Interviewer: The target is a repressor domain protein: MTENNKTMVTVFESKDFGKVRTVDIDNKIYFCGSDVAKALGYSRPADAITSHCKGVCVLPTPSAGGVQKTKFISEGDVYRLIAHSKLPSAERFESWIFDEVLPTIHKTGSYIAAGSEKTMN

The starting minibinder is: SNLIQKYLSSLKLKDSPDAPDARILFVIYANRVIDKKENGKKFTKKDIDSLKKDLKKFDISDENAKKVIDFIKKFKKEVQ

A model of the two together, with the target as the first chain:
Amino acid sequence: MTENNKTMVTVFESKDFGKVRTVDIDNKIYFCGSDVAKALGYSRPADAITSHCKGVCVLPTPSAGGVQKTKFISEGDVYRLIAHSKLPSAERFESWIFDEVLPTIHKTGSYIAAGSEKTMN
Amino acid sequence: SNLIQKYLSSLKLKDSPDAPDARILFVIYANRVIDKKENGKKFTKKDIDSLKKDLKKFDISDENAKKVIDFIKKFKKEVQ
């Protein structure tokens, strides 16, 4: 199976939680770990990922200084971060991810070009 | 983005562990070509040198790196 259309990054944006980058790898949805950890109020996102996440994969992402190695976490890891979050808004974050983000990905597929805005073309 | 997908579909990389990262690097730099055009800036030799540095950073084989560079140059020529 070719990997065409399976490595596309999609960005979801919420007024409350900011931007969360996602990627579909072999029909599994991964989330940018730091984006999720920041949205859930972790003061040290890298430490939260190291402490709580199991399904980390490292992918290149654009940055102001070039390209960064960025940790993407599994859906299960999102649950793990939600469960350990101290923010009262963690339940609203969970609802946003599972009621909006994941259903939108399922409806629009995984071949939207990297760097696309939250609109699903 | 349709043009990026067209080029990505034609990018025939050696089937090796570096290929997924090589595809992502192509997409990142192809978007940078578009972003620079939309902002009235040129995608220059310095940008190619940055691509080469990133290809090494992500341990892309010389074979796949050459293909990515060649495809970015073709993409730039078509966009600009």
């Amino acid at each position: 199976m070719t990997e065409n259309n399976k490595t596309m990054v999609t960005v979801f944006e919420s007024k409350d939680f900011g931007k969360v980058r996602t990627v579909d790898i072999d029909n599994k949805i991964y989330f940018c770990g730091s984006d999720v950890a920041k949205a859930l109020g972790y003061s040290r996102p890298a430490d939260a990922i190291t402490s709580h996440c199991k399904g980390v994969c490292v992918l290149p992402t654009p940055s102001a200084g070039g390209v960064q190695k960025t940790k993407f976490i599994s859906e299960g890891d999102v649950y793990r971060l939600i469960a350990h979050s101290k923010l009262p808004s963690a339940e609203r974050f969970e609802s946003w991810i599972f009621d909006e983000v994941l259903p939108t990905i399922h409806k629009t597929g995984s071949y939207i070009a990297a760097g696309s805005e939250k609109t699903m073309n | 983005s349709n043009l990026i997908q067209k080029y990505l579909s034609s990018l025939k990389l050696k089937d090796s562990p570096d290929a997924p990262d090589a595809r992502i690097l192509f997409v990142i730099y192809a978007n940078r070509v578009i972003d620079k055009k939309e902002n009235g800036k040129k995608f220059t030799k310095k940008d190619i040198d940055s691509l080469k540095k990133d290809l090494k950073k992500f341990d892309i084989s010389d074979e796949n790196a050459k293909k990515v560079i060649d495809f970015i140059k073709k993409f730039k020529k078509e966009v600009q």

Designer: Every structure and binding outcome here is computed, with none measured.

Interviewer: Do I24V and F58P in the binder leave binding intact?

Designer: No, they severely impair predicted binding. Binder Ile24 rests on target Pro60, and Phe58 on target Pro60, Val67 and Lys69. The mutant has no reliable placement, perhaps because valine shortens one contact while proline removes an aromatic ring and strains helix 3.

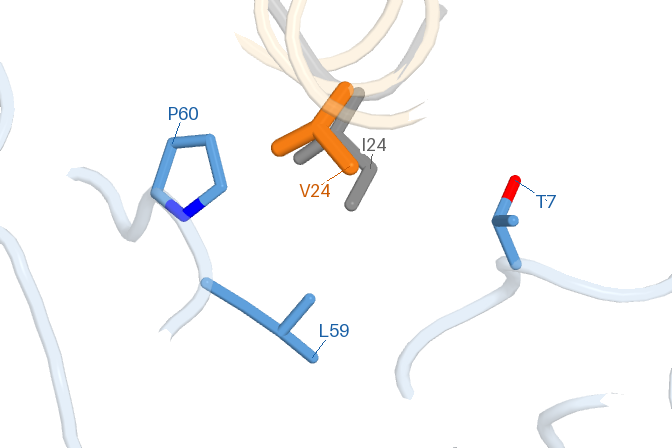
I24V overlaid on the earlier pose near target Thr7, Leu59 and Pro60, with the old side chain gray, the new one orange and target residues blue. Only one of the repeated predictions is pictured each time, with dashes for its possible hydrogen bonds; the description keeps to bonds found in a majority of the models.

Interviewer: Does the R23I, N31Q, R32P, D54K mutant bind less well than the current lead?

Designer: Yes, far less well in the prediction. Binder Arg23 and Asn31 have no stable contacts, but Arg32 hydrogen-bonds to the target's Gly66 backbone and Asp54 touches its Val67. The mutant's position is uncertain. Proline may disrupt helix 2, though any of the four could contribute.

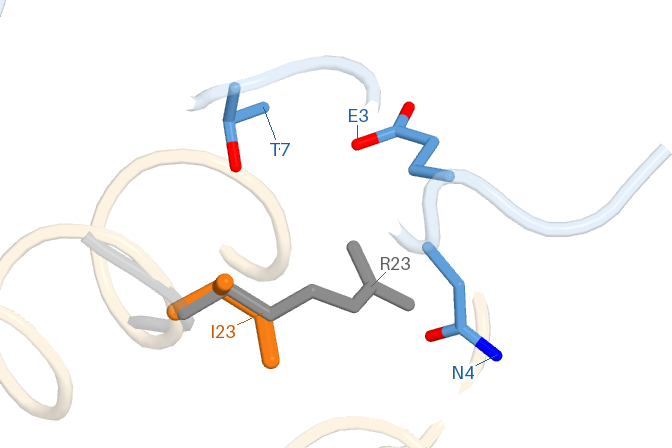
R23I overlaid on the earlier pose near target Glu3, Asn4 and Thr7.

Interviewer: Which direction does binding move with L25A and K57L?

Designer: Sharply downward, as modelled. Binder Leu25 lies against target Pro60 and Val67, and Lys57 hydrogen-bonds to that valine's backbone. No convincing complex emerges, plausibly because alanine covers less nonpolar surface and leucine's side chain cannot hydrogen-bond.

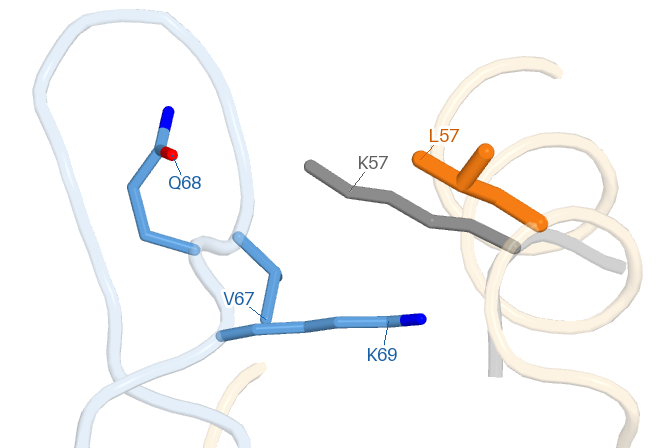
K57L overlaid on the earlier pose near target Val67, Gln68 and Lys69.

Interviewer: Does binding survive R23Q and L25F?

Designer: No, it is predicted to suffer badly, with no dependable pose. Only Leu25 has steady target contacts to lose. Phenylalanine is still hydrophobic, so shape may matter there, although R23Q could share responsibility.

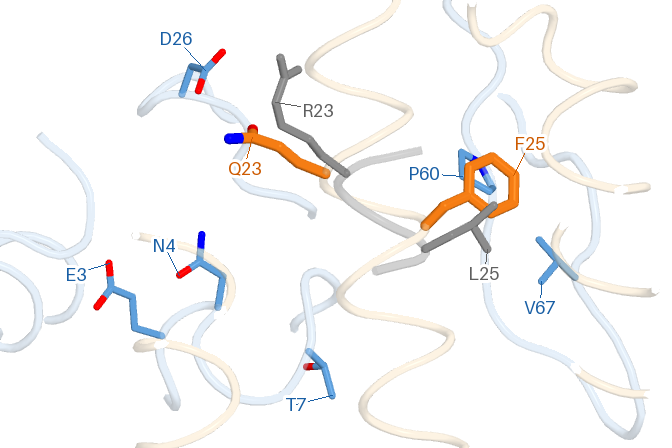
L25F and R23Q with target Glu3, Asn4, Thr7, Asp26, Pro60 and Val67.

Interviewer: Is the P20E, I24V mutant a weaker binder than the current lead?

Designer: Yes, it is expected to be weaker, and its docking is unresolved. Both sit in helix 2, where Pro20 has no consistent target contact. Valine at 24, one carbon shorter than isoleucine, may reach target Pro60 less well.

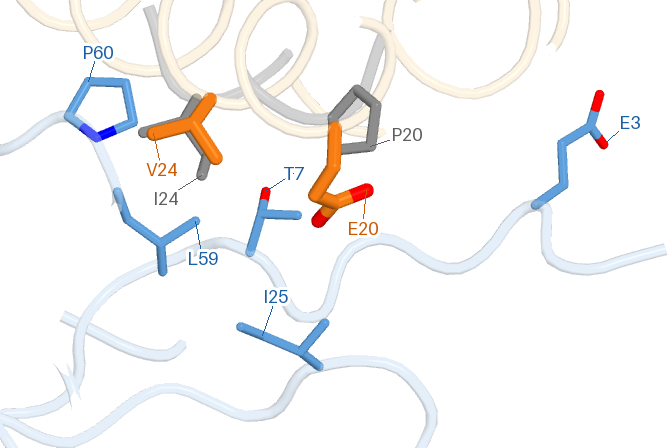
I24V and P20E with target Glu3, Thr7, Ile25, Leu59 and Pro60.

Interviewer: Which way does binding go with V27L and I28V?

Designer: Steeply downward in the prediction. Binder Val27 makes no regular contact, whereas Ile28 nestles against target Pro60, Thr61, Pro62 and Val67. The mutant finds no clear seat, and trimming such a central side chain is a plausible cause.

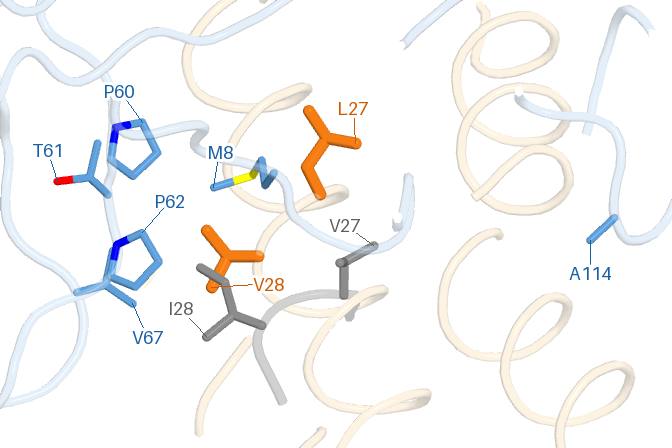
I28V and V27L with target Met8, Pro60, Thr61, Pro62, Val67 and Ala114.

Interviewer: Do L25W and K57T preserve binding?

Designer: No, predicted binding drops heavily, leaving no trustworthy pose. Tryptophan may be too bulky for Leu25's place against target Pro60 and Val67, and threonine too short for Lys57's reach to the target backbone.

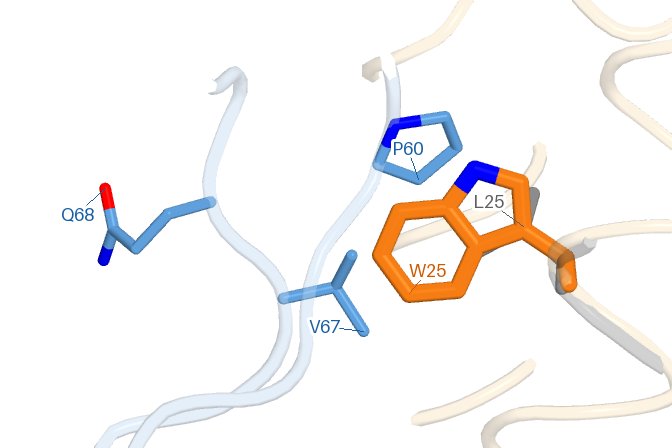
L25W overlaid on the earlier pose near target Pro60, Val67 and Gln68.

Interviewer: Does the L8P, S9T mutant fall behind the current lead?

Designer: Yes, its computed binding is poorer and its placement uncertain. Neither helix 1 residue steadily touches the target, so contacts don't explain this. Proline may disturb the binder's own fold.

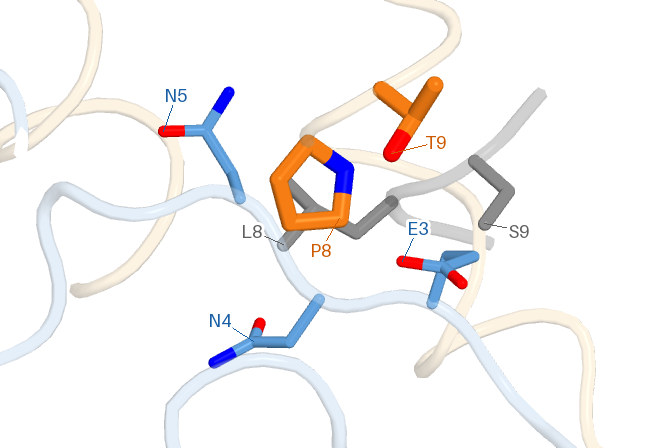
L8P and S9T with target Glu3, Asn4 and Asn5.

Interviewer: Where do I24V and K57E take binding?

Designer: Downward, by prediction, without a settled pose. Binder residue 24 again has less to offer target Pro60. Glutamate at 57 reverses the charge and cannot donate lysine's hydrogen bond to the target's Val67 backbone. Either could matter.

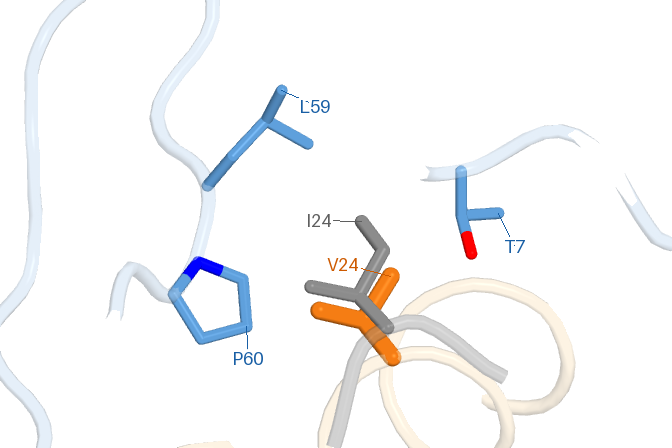
I24V with target Thr7, Leu59 and Pro60.

Interviewer: Is binding intact after I28V and F58M?

Designer: No, modelled binding is much weaker, and the docking unreliable. Binder Ile28 and Phe58 both meet target Pro60 and Val67, from helices 2 and 3. Shortening one and exchanging the other's flat ring for a flexible chain probably loosens that shared fit.

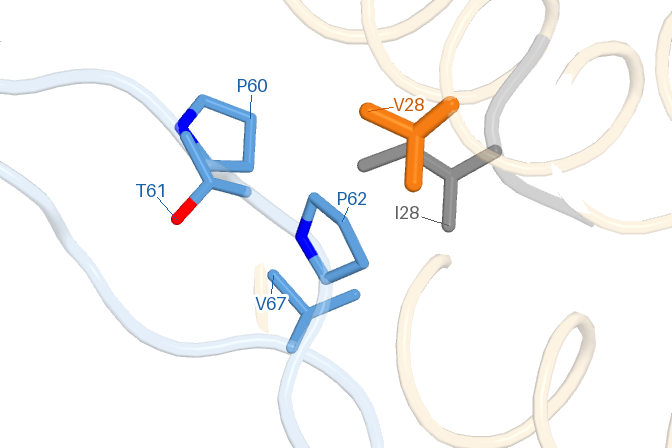
I28V with target Pro60, Thr61, Pro62 and Val67.

Interviewer: Does the L25Y, N31Y mutant bind less well than the current lead?

Designer: Yes, less well as predicted, with no firm placement. Binder Asn31 has no steady contact to lose. Small and aromatic replacements for Leu25 have both fared poorly, suggesting that leucine's shape suits target Pro60 and Val67, though none comes as a lone substitution.

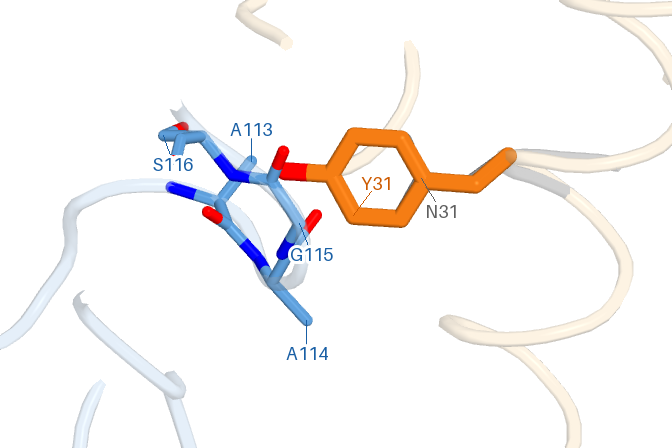
N31Y overlaid on the earlier pose near target Ala113, Ala114, Gly115 and Ser116.

Interviewer: Which direction does binding move with R23L and Y29H?

Designer: Nowhere much; the prediction stays about flat. The pose shifts, and binder Leu23 meets target Asn4, where Arg23 has no lasting contact. Binder Leu8 also touches Asn4 and makes a backbone hydrogen bond with it. But His29 only grazes target Val67, which Tyr29 rests against. Gains and losses may cancel, and the starting design remains the current lead.

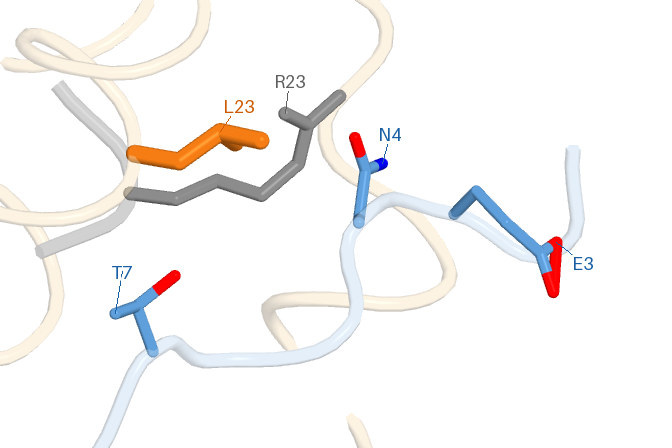
R23L with target Glu3, Asn4 and Thr7.

Interviewer: Do Q5L and V27Q leave binding intact?

Designer: Yes, and they greatly improve predicted binding. In helix 1, Gln5 only brushes target Asn5, whereas Leu5 lies against hydrophobic target Met8 and Ile112. In helix 2, Gln27 hydrogen-bonds to the target backbone at Thr7 and Val9, which valine's side chain cannot do.

The binder also repositions: its Pro20 meets target Ile25, and its Arg23 touches target Thr7 and hydrogen-bonds to the Asn5 backbone. The broader interface probably explains the gain, though neither substitution can take sole credit. This becomes the current lead.

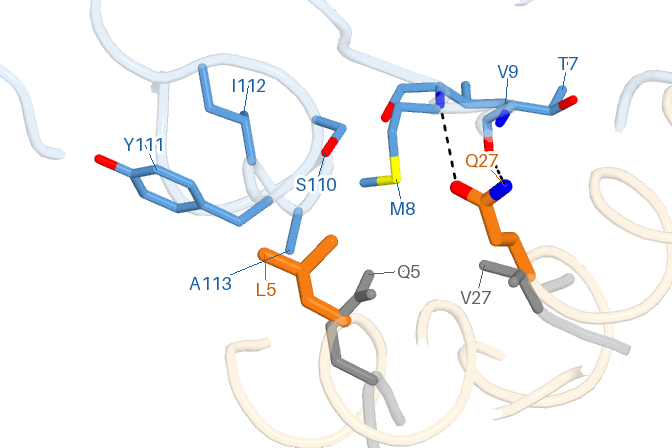
Q5L and V27Q with target Thr7, Met8, Val9, Ser110, Tyr111, Ile112 and Ala113.

Interviewer: Does adding D54Q and K76Q give a weaker binder than the current lead?

Designer: No, it is predicted to bind better, and both carry forward. Binder Gln54 touches target Val67 just as aspartate does, and position 76 in helix 4 has no stable contact either way. The contacts offer no explanation, though a neutral amide may suit a nonpolar neighbor better than a charge does.

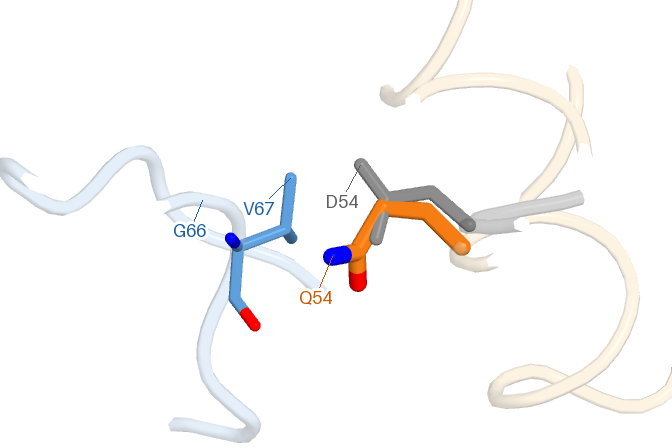
D54Q with target Gly66 and Val67.

Interviewer: Which way does binding go with L8S, D21S, I24L and R32F?

Designer: Upward, in the prediction. Binder Ser8 gives up leucine's faint contact with target Thr7, while Ser21 stays on target Pro60 without aspartate's charge. Leu24 keeps isoleucine's contacts with target Thr7, Leu59 and Pro60, but loses Val9. Phe32 rests on target Gly66, replacing arginine's hydrogen bonds to the Ser63 and Gly66 backbone.

Elsewhere, binder Phe58 gains target Leu59, Leu5 leaves target Met8, and Lys57 loses its bond to the target's Val67 backbone. Better nonpolar fit may outweigh these losses, but no substitution is isolated. All four enter the current lead.

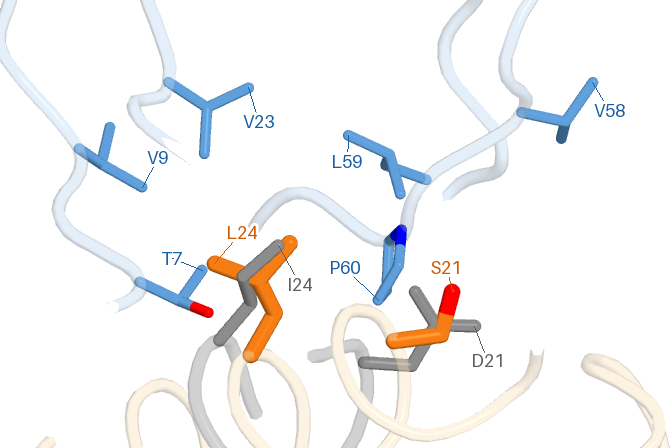
I24L and D21S with target Thr7, Val9, Val23, Val58, Leu59 and Pro60.

Interviewer: Does binding hold up with L24A and F58V?

Designer: No, it is predicted to fall sharply, with no credible pose. Binder Leu24 and Phe58 both cover target Leu59 and Pro60, and Phe58 extends to Val67 and Lys69. Shrinking both probably leaves that patch poorly filled, so neither substitution is kept.

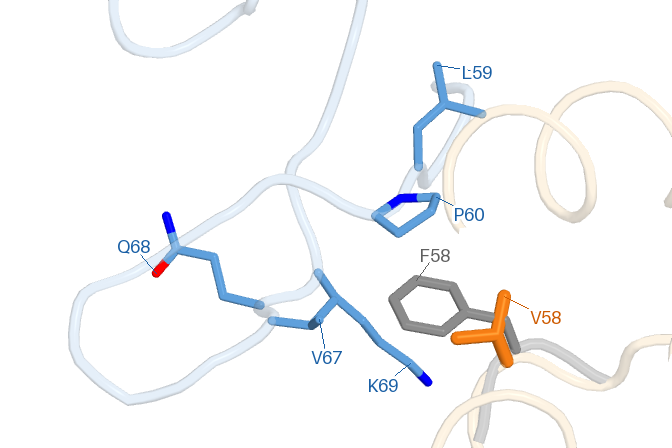
F58V overlaid on the earlier pose near target Leu59, Pro60, Val67, Gln68 and Lys69.

Interviewer: Which design comes out best overall?

Designer: The one carrying Q5L, L8S, D21S, I24L, V27Q, R32F, D54Q and K76Q. It has a confidently modelled interface and is predicted to bind far better than the start.

Its sequence is: SNLILKYSSSLKLKDSPDAPSARLLFQIYANFVIDKKENGKKFTKKDIDSLKKQLKKFDISDENAKKVIDFIKKFQKEVQ

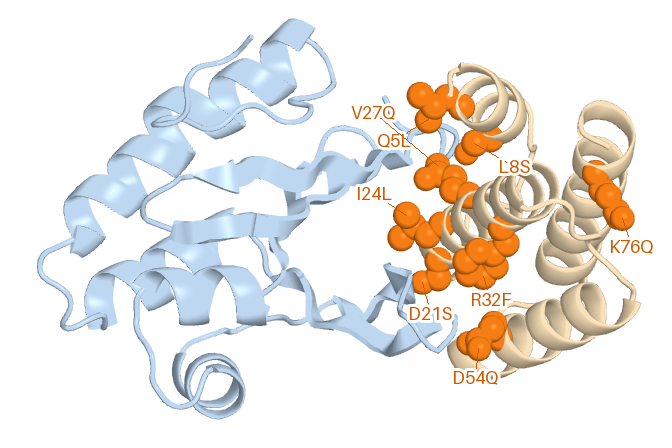
The whole final complex, with the target pale blue, the binder pale orange and side chains that differ from the start as orange spheres.

Interviewer: What does this target want from a binder?

Designer: The predictions favor a close hydrophobic fit over the target's Leu59, Pro60 and Val67. Binder helix 2 supplies leucine or isoleucine at 24, leucine at 25 and isoleucine at 28, while helix 3 supplies phenylalanine at 58.

Around that core, the favored design places uncharged Ser21 on target Pro60, Tyr29 and Gln54 on Val67, Phe32 on Gly66, and Lys57 against Lys69. It also reaches further, with Gln27 hydrogen-bonding to the target's Thr7 backbone, Arg23 touching target Asn5 and Thr7, and Pro20 meeting target Ile25. The backbone hydrogen bonds from binder positions 32 and 57 appear dispensable.

Because the substitutions come in groups, each positional preference is an inference. With that caveat, the predictions argue against new prolines within helices, aromatic rings at 25, and smaller side chains at 24, 25, 28 or 58.